# Minibinder mutations against a Pseudomonadota heme-binding protein

The target was a heme-binding protein from Pseudomonadota.

Target sequence: MSLELASKAVDGAIKDCRKKGYSVAVAVVDRGGNVTALLRDRFAGPHTIETAIRKAWTANSFRQSTAVLAGMLKEGRIPDQVQHNPGALLVGGGLVITAQGETLGGIGVSGAPPGSSERDSIDGACAEAGLAAIWEDLELAE

Starting binder sequence: SAAIAAAARALRSSLDALSDDDDEFDPENTQIFLRVELSSGKVVTLSLDGDGELKIGDEEFQLPRRTSKDAIVDLFERYLEREERRQ

A model of the two together, with the target as the first chain:
Amino acid sequence: MSLELASKAVDGAIKDCRKKGYSVAVAVVDRGGNVTALLRDRFAGPHTIETAIRKAWTANSFRQSTAVLAGMLKEGRIPDQVQHNPGALLVGGGLVITAQGETLGGIGVSGAPPGSSERDSIDGACAEAGLAAIWEDLELAE
Amino acid sequence: SAAIAAAARALRSSLDALSDDDDEFDPENTQIFLRVELSSGKVVTLSLDGDGELKIGDEEFQLPRRTSKDAIVDLFERYLEREERRQ
């Protein structure tokens, strides 16, 4: 996944959260889990940087949104020990970046207040907006 | 090169996402990290910490509270151009 697409995704997520009234950190990781682009908005707590990275890493590594993973953990469908991985964070706000059936990486957002549930997280909604900003580019990726 | 142009656009876009002012931004309490892979395979990182310290590869700059967006994009481009010439 190119830096240009990673940057557009991060910007889209930040802008959507700002429109909702929230300052967040957003990170995109590549398929290897390396951070490609990261922004922390003014007033987002400094803890949000590591949290956004771990959400992006988790979504990429497990090829699943962190909200779904959190639900699977609560339902006993994955072992509790997954949470002991130092890079893992099974909390809503992390999404997989996919194009044409391939995993390209992950996006993570941290800093908005919790929603009504893990599946309705505001961080997750901002991450969805980030993916929406690059969706056409992903469909036309070379 | 295409990689340098894309990196410059990414940095400018990041600065615009963090500041509504057309020309300037305040680096305090904002952070940026960009990882650029040049065609040679060299990796250059740019990072802005919350204290206004900008790092581009092995070079460091302390940014003022009113920093020109164009000026730091130019610094980044020039650094990347020098790195590309070091084949």

All structures were computer models of target and binder together, and all binding outcomes were predicted from them rather than measured.

Variant 1. In the starting design, the first baseline, phenylalanine 33 was changed to tyrosine. Phe33, on the binder's first strand, lay against target Val35 and made backbone hydrogen bonding with target Leu38. The mutation was predicted to be severely damaging. Tyr33 kept these interactions, although binder Ala17 lost contact with target Asp11. The added hydroxyl may suit this nonpolar spot poorly, but the contacts did not explain so large a loss.

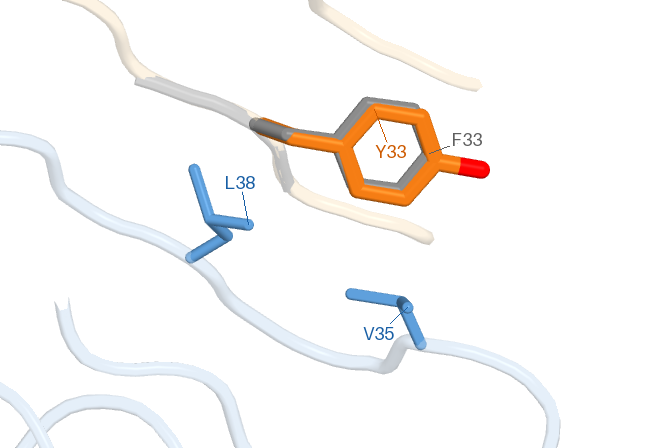
Phenylalanine 33 to tyrosine near target Val35 and Leu38, with the old side chain in gray, the new one in orange and target residues in blue. In every panel, a dashed line is a polar contact in that particular model; the text goes by what most predictions agree on, which may be fewer bonds.

Variant 2. Leucine 18, in the binder's first helix, was mutated to lysine. It had only grazed target Arg18, Leu39, Arg40 and Asp41. Severe damage was predicted, and the binder could not be placed reliably on the target. Trading a hydrophobic side chain for a positive one near the target's arginines was a plausible cause.

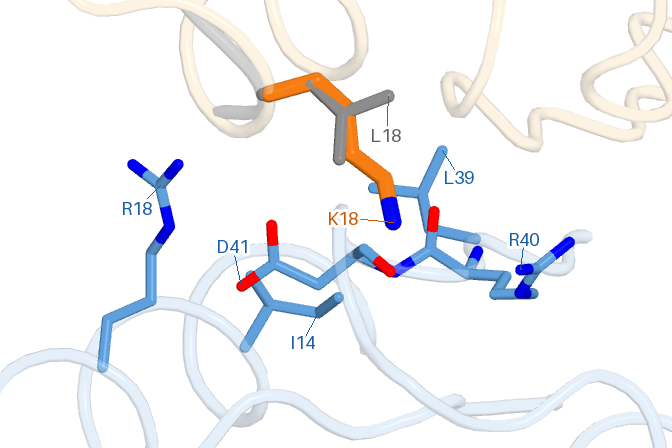
Leucine 18 to lysine, overlaid on the earlier pose, with target Ile14, Arg18, Leu39, Arg40 and Asp41.

Variant 3. This variant combined alanine 10 to isoleucine, glutamine 31 to glutamate and phenylalanine 33 to leucine. Helical Ala10 touched target Leu3, and Phe33 touched target Val35. Gln31, on the first strand, hydrogen-bonded to target Arg40 through both backbone and side chain and rested against target Arg40 and Ile49. The set was predicted to be highly damaging. Ile10 additionally reached target Glu4 and Glu31 formed a salt bridge with target Arg40, but Leu33 no longer met target Val35, and the neighboring binder Leu34 and Arg35 also lost packing. Looser packing along the strand may have outweighed the gains.

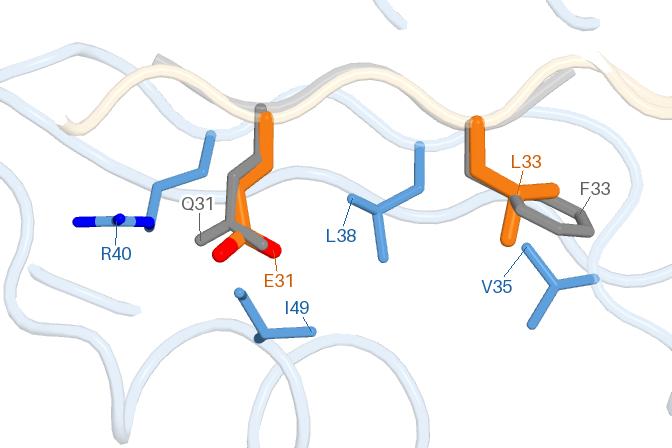
Glutamine 31 to glutamate and phenylalanine 33 to leucine, with target Val35, Leu38, Arg40 and Ile49.

Variant 4. Leucine 34, a strand residue lying against target Leu3 and Ala37, was changed to tryptophan. This was predicted to be advantageous, and the variant became the baseline. Trp34 kept those partners and extended to target Ser7. In the binder's helix, Ser14 gained a hydrogen bond to target Asp11, Ala17 reached target Lys15 and Leu18 settled against target Leu39, while Ala10 left target Leu3 and the strand's Arg35 stopped packing against target Thr36. In this background, the large ring probably covered more of the surface between the target's helix and strand.

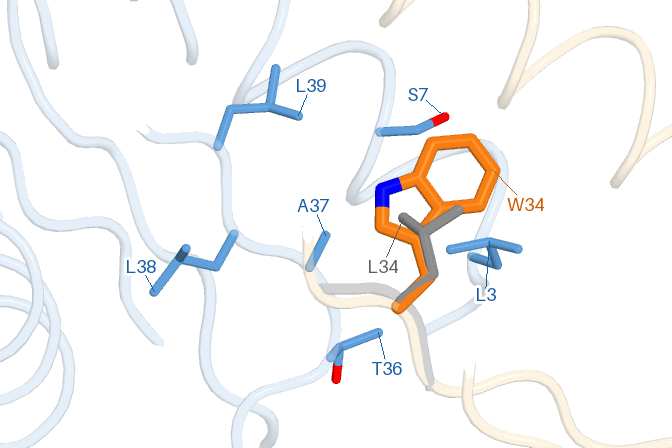
Leucine 34 to tryptophan, with target Leu3, Ser7, Thr36, Ala37, Leu38 and Leu39.

Variant 5. The mutations were alanine 17 to arginine, aspartate 20 to serine and valine 36 to phenylalanine. Helical Ala17 touched target Asp11 and Lys15, loop residue Asp20 formed a salt bridge with target Arg18, and strand residue Val36 met target Leu3. Together they were predicted to be severely damaging. Arg17 paired with target Asp11 but sat close to the positive target Lys15, Ser20 made no lasting contact, and Phe36 stayed on target Leu3. Binder Ser14 also came away from target Leu39. Added positive charge near this basic patch may have contributed, although no mutation was isolated.

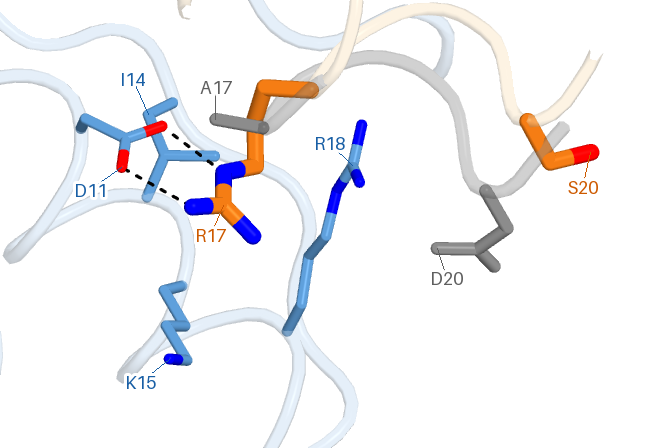
Alanine 17 to arginine and aspartate 20 to serine, with target Asp11, Ile14, Lys15 and Arg18.

Variant 6. Asparagine 29 to aspartate was combined with glutamine 31 to isoleucine and phenylalanine 33 to valine. Asn29, in the loop before the first strand, lay against target Arg42, while Gln31 engaged target Arg40 and Ile49, and Phe33 engaged target Val35 and Leu38. The prediction was strongly damaging, with no dependable binding geometry. Losing the polar group at position 31 and the ring at position 33 could both have undermined the strand's fit.

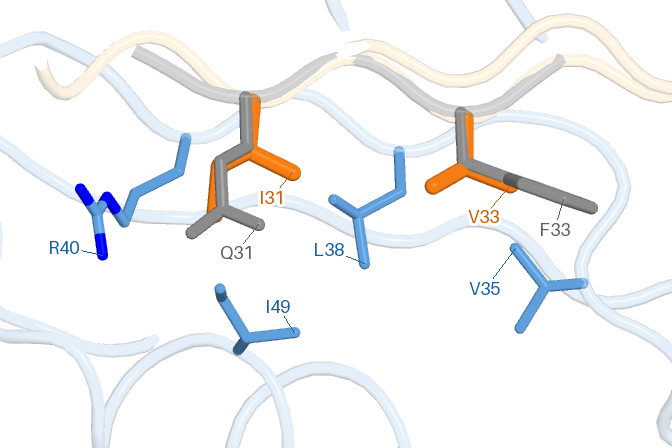
Glutamine 31 to isoleucine and phenylalanine 33 to valine, with target Val35, Leu38, Arg40 and Ile49.

Variant 7. Glutamine 31, the partner of target Arg40 and Ile49, was mutated to aspartate. Against the Trp34 baseline, this was predicted to be highly damaging. Asp31 retained the backbone pairing and packing and formed a salt bridge with target Arg40, but binder Leu18 parted from target Asp41, and binder Val36 from target Leu3. The shorter side chain may have shifted the binder in a way this background accommodated poorly.

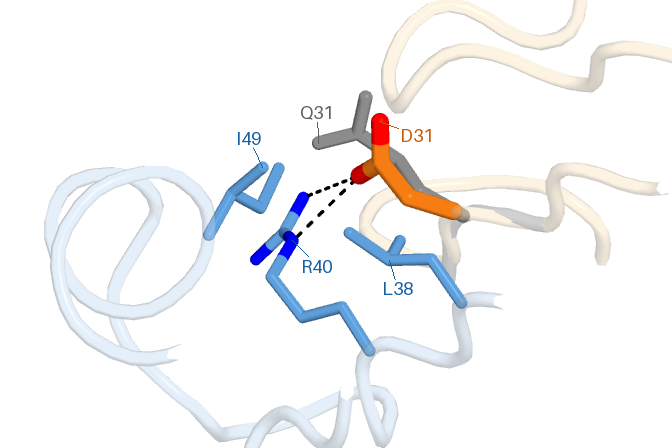
Glutamine 31 to aspartate, with target Leu38, Arg40 and Ile49.

Variant 8. Asparagine 29, which rested on target Arg42, was lengthened to glutamine. The model predicted a severely damaging effect. Gln29 only skimmed target Arg40, Asp41 and Arg42, and binder Thr30 exchanged its packing on target Arg42 for a hydrogen bond to the target's Arg40 backbone. The loop appeared sensitive to the exact shape of residue 29, since keeping the amide was not enough.

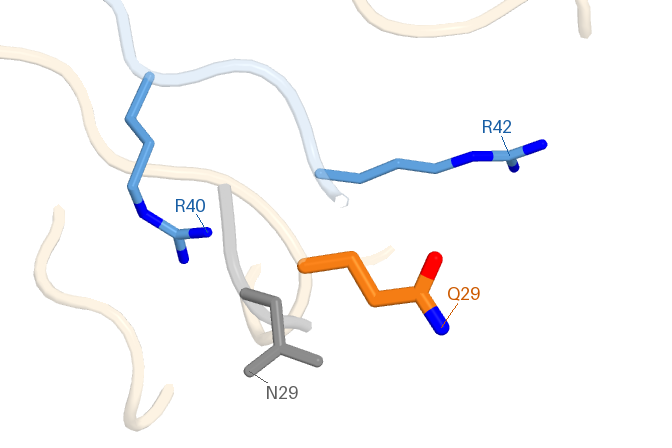
Asparagine 29 to glutamine, with target Arg40 and Arg42.

Variant 9. Glutamine 31, hydrogen-bonded to target Arg40 and in contact with target Ile49, was changed to lysine. This was predicted to be severely damaging, and no reliable pose emerged. Lysine cannot accept a side-chain hydrogen bond from arginine, and its positive charge was probably repelled by target Arg40.

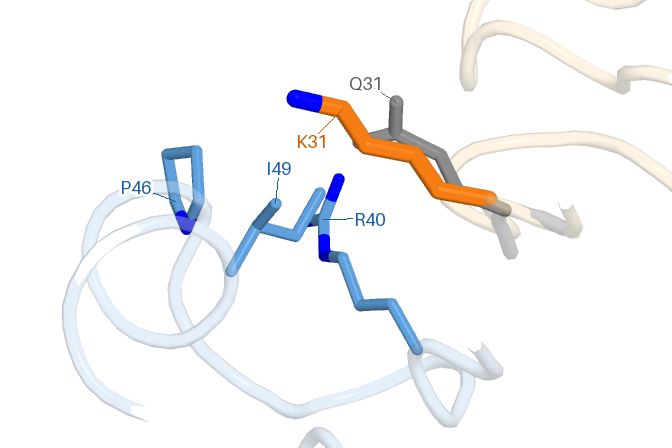
Glutamine 31 to lysine, overlaid on the earlier pose, with target Arg40, Pro46 and Ile49.

Variant 10. Arginine 65, in a later binder loop, was mutated to valine. It had sat near the like-charged target Arg42. The substitution was predicted to be very damaging. Val65 had no persistent target contact, binder Thr30 lost target Arg42, and binder Leu18 lost target Asp41. Removing an apparent repulsion thus did not help, perhaps because Arg65 supported the binder's own acidic loop.

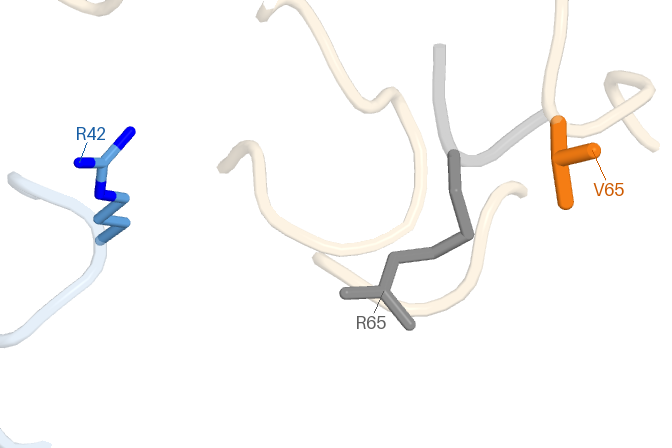
Arginine 65 to valine, with target Arg42.

Variant 11. Arginine 35, whose backbone hydrogen-bonded to that of target Thr36, was changed to lysine. The prediction was again severely damaging. Lys35 preserved both the backbone pairing and the charge, and the contacts offered no explanation for the loss.

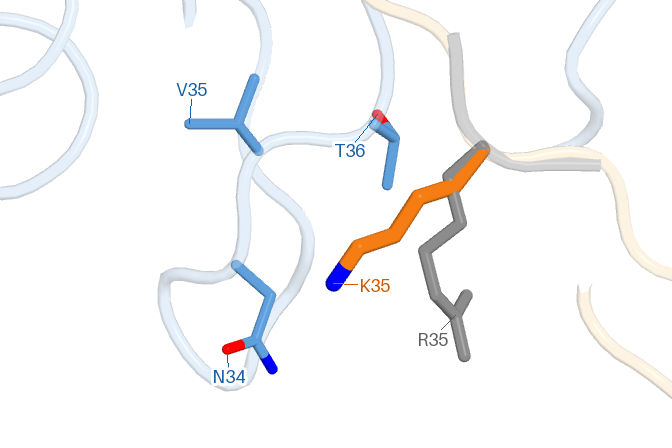
Arginine 35 to lysine, with target Asn34, Val35 and Thr36.

Variant 12. Glutamate 28, a loop residue in marginal contact with target Arg42, was mutated to methionine. This was predicted to be damaging, though less so than the preceding variant. Met28 remained equally peripheral, and binder Leu18 lost its contact with target Asp41. The glutamate may have offered a longer-range attraction to the target's arginines.

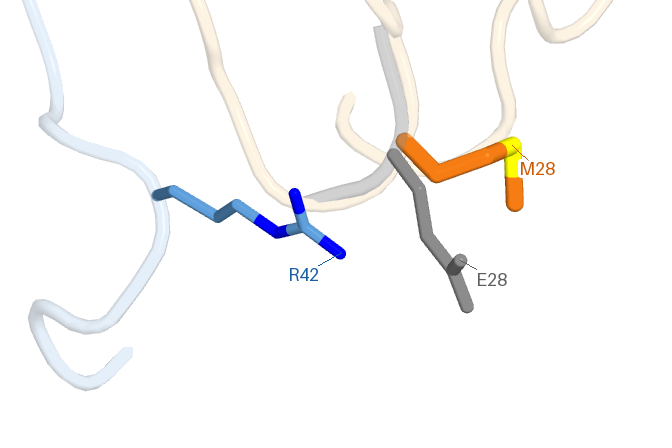
Glutamate 28 to methionine, with target Arg42.

Variant 13. Aspartate 20 to threonine, asparagine 29 to serine and phenylalanine 33 to leucine were introduced together. The original residues contacted target Arg18, Arg42 and Val35, respectively. A strongly damaging effect was predicted, and the binder's position became uncertain. Removing a charge and shrinking side chains at separate sites probably weakened several anchors at once, but their shares could not be separated.

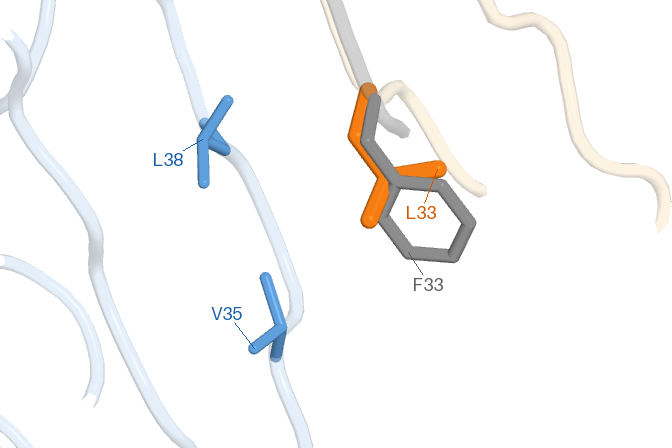
Phenylalanine 33 to leucine, overlaid on the earlier pose, with target Val35 and Leu38.

Variant 14. This variant carried leucine 18 to valine, aspartate 20 to asparagine and glutamine 31 to lysine. Leu18 lay against target Leu39 and Asp41, with a backbone hydrogen bond to target Arg18. Asp20 paired with that same arginine, and Gln31 with target Arg40. The combination was predicted to be severely damaging and gave no trustworthy pose. Lys31 alone had done as much in variant 9, so little could be inferred about the other mutations.

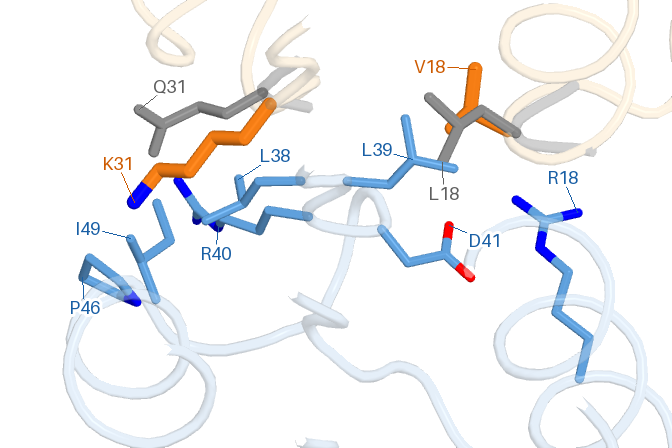
Glutamine 31 to lysine and leucine 18 to valine, overlaid on the earlier pose, with target Arg18, Leu38, Leu39, Arg40, Asp41, Pro46 and Ile49.

Variant 15. The mutations were threonine 30 to valine, glutamine 31 to aspartate and tryptophan 34 back to leucine. Thr30 rested on target Arg42, Gln31 engaged target Arg40 and Ile49, and Trp34 covered target Leu3, Ser7 and Ala37. The combination was predicted to be advantageous and became the new baseline. Val30 stayed on target Arg42, Asp31 formed a salt bridge with target Arg40, and Leu34 kept target Leu3 and Ala37. Binder Ala10 regained target Leu3 and made a backbone hydrogen bond to target Ser7, and binder Asp26 made one to target Arg42. The salt bridge from binder Asp20 to target Arg18 was among the interactions lost. Because Asp31 alone had been predicted to be damaging, its value apparently depended on Val30, Leu34 or both. The smaller residue 34 may have let the binder settle around the shorter residue 31.

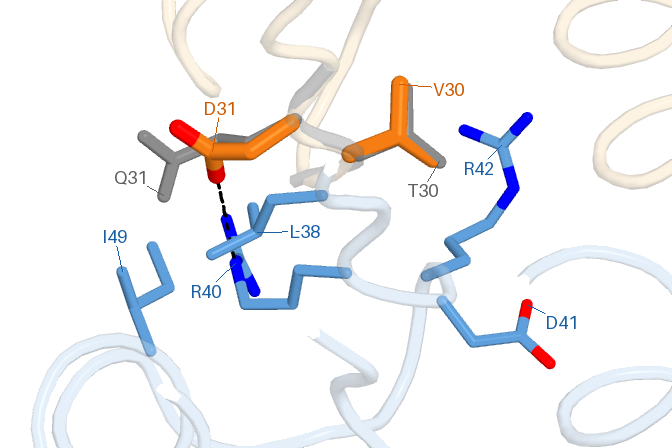
Glutamine 31 to aspartate and threonine 30 to valine, with target Leu38, Arg40, Asp41, Arg42 and Ile49.

Variant 16. Alanine 8 to leucine, alanine 10 to serine and valine 36 to alanine were combined. Helical Ala8 had no regular target partner, Ala10 contacted target Leu3 and Ser7, and Val36 touched target Leu3. The set was predicted to be tolerated, with essentially no change, and the baseline was kept. Leu8 stayed clear of the target, Ser10 reproduced the alanine's contacts, and Ala36 only brushed target Leu3. These positions seemed to have some latitude.

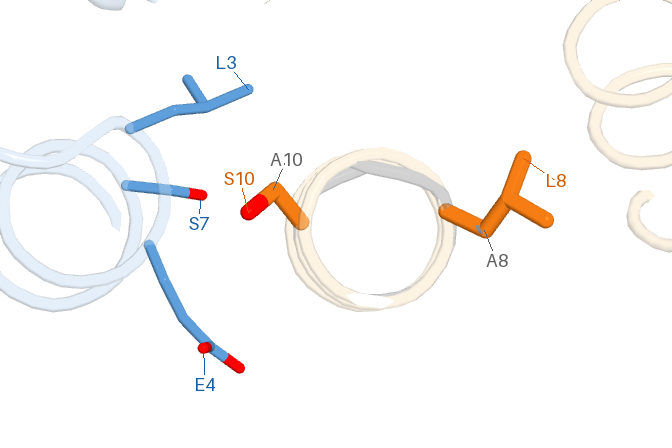
Alanine 10 to serine and alanine 8 to leucine, with target Leu3, Glu4 and Ser7.

Variant 17. Asparagine 29, which in this baseline made a backbone hydrogen bond with target Arg40, was changed to glycine. Severe damage was predicted, and the model found no convincing placement. As in variant 8, the asparagine may have been needed to shape the loop, which glycine would also make more flexible.

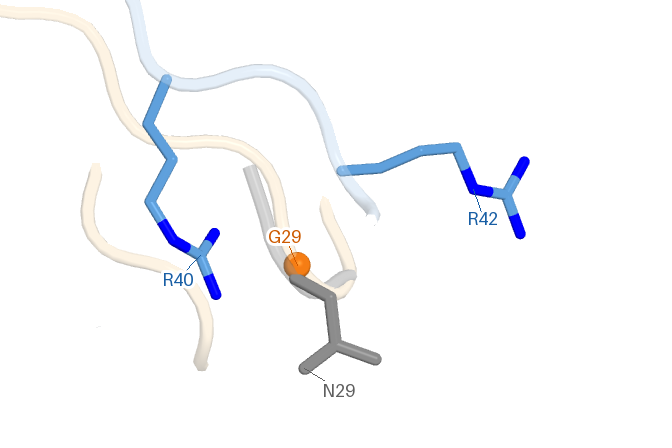
Asparagine 29 to glycine, with target Arg40 and Arg42.

Variant 18. Valine 30 to proline was combined with valine 36 to alanine and valine 43 to isoleucine. Val30 lay against target Arg42 and Val36 against target Leu3, while Val43, on the second strand, had no stable target contact. These mutations were predicted to be tolerated, performing about as well as the baseline, which was retained. Pro30 still met target Arg42, although binder Asp26 and Glu28 lost their backbone hydrogen bonds to it. Ala36 scarcely reached target Leu3, and Ile43 remained outside the interface. A compact nonpolar residue appeared sufficient at position 30.

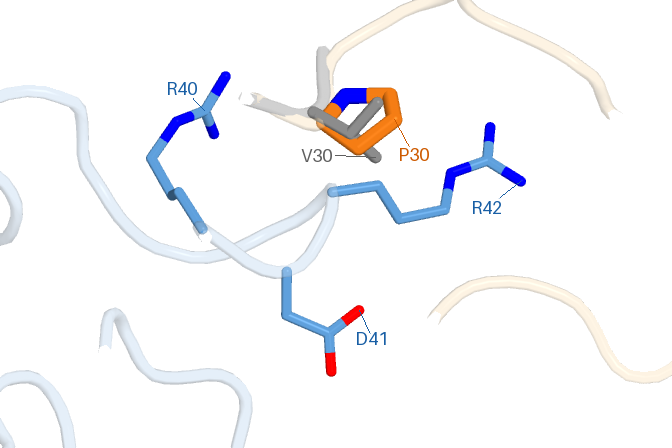
Valine 30 to proline, with target Arg40, Asp41 and Arg42.

Variant 19. Aspartate 26 to asparagine, asparagine 29 to aspartate and phenylalanine 33 to tyrosine were made together. Loop residue Asp26 held target Arg42 through a salt bridge and a backbone hydrogen bond, Asn29 bonded to target Arg40, and Phe33 engaged target Val35 and Leu38. The result was predicted to be damaging. Asn26 disengaged, Asp29 moved from target Arg40 to Arg42, and binder Val30 lost target Arg42. Tyr33 kept the phenylalanine's contacts. Either the rearranged loop or the tyrosine, unfavorable alone in variant 1, could have been responsible.

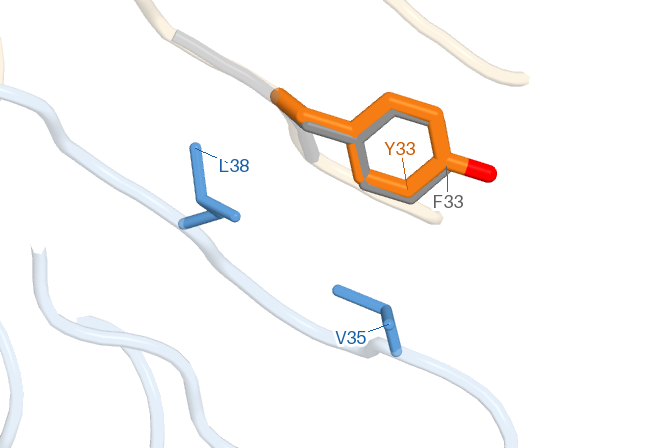
Phenylalanine 33 to tyrosine, with target Val35 and Leu38.

Variant 15 was the best design overall. It differed from the start only by threonine 30 to valine and glutamine 31 to aspartate, yet was predicted to be far better, with a confidently modeled interface.

Final binder sequence: SAAIAAAARALRSSLDALSDDDDEFDPENVDIFLRVELSSGKVVTLSLDGDGELKIGDEEFQLPRRTSKDAIVDLFERYLEREERRQ

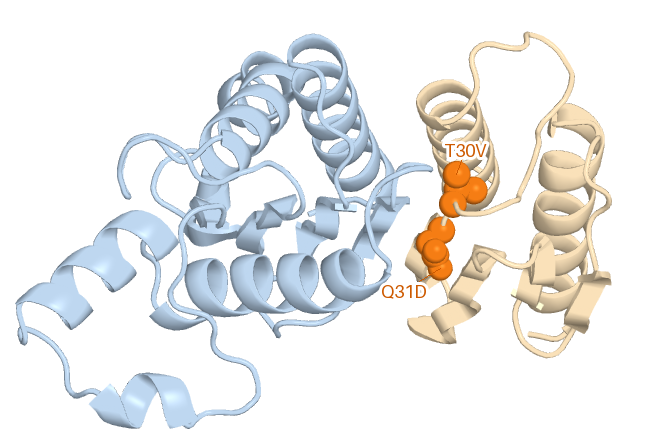
The final complex, with the target in pale blue, the binder in pale orange and side chains that differ from the start as orange spheres.

Overall, the predictions favored a binder strand that paired through the backbones of residues 31, 33 and 35 with target Arg40, Leu38 and Thr36. Its hydrophobic side chains were Ile32 on target Leu39, Phe33 on target Val35, and Leu34 on target Leu3 and Ala37. Binder Arg35, which also formed a salt bridge with target Asp30 in the final model, was preferred to lysine. Alongside the strand, the binder's helix placed Arg9 against target Glu4, small residues at 10, 13, 14 and 17, and Leu18 against target Leu39.

Near target Arg40 and Arg42, the predictions favored an acidic loop containing Asp26, Glu28 and Asn29, followed by a compact nonpolar residue 30. Asp31 was favored in the company of Val30 and Leu34, whereas Trp34 helped with the original Thr30 and Gln31. The predictions argued against lysine at binder positions 18 and 31, against replacing Asn29 or Phe33, and against removing Arg65 merely because it neighbored a like charge. A new salt bridge did not by itself ensure better predicted binding when packing elsewhere was lost.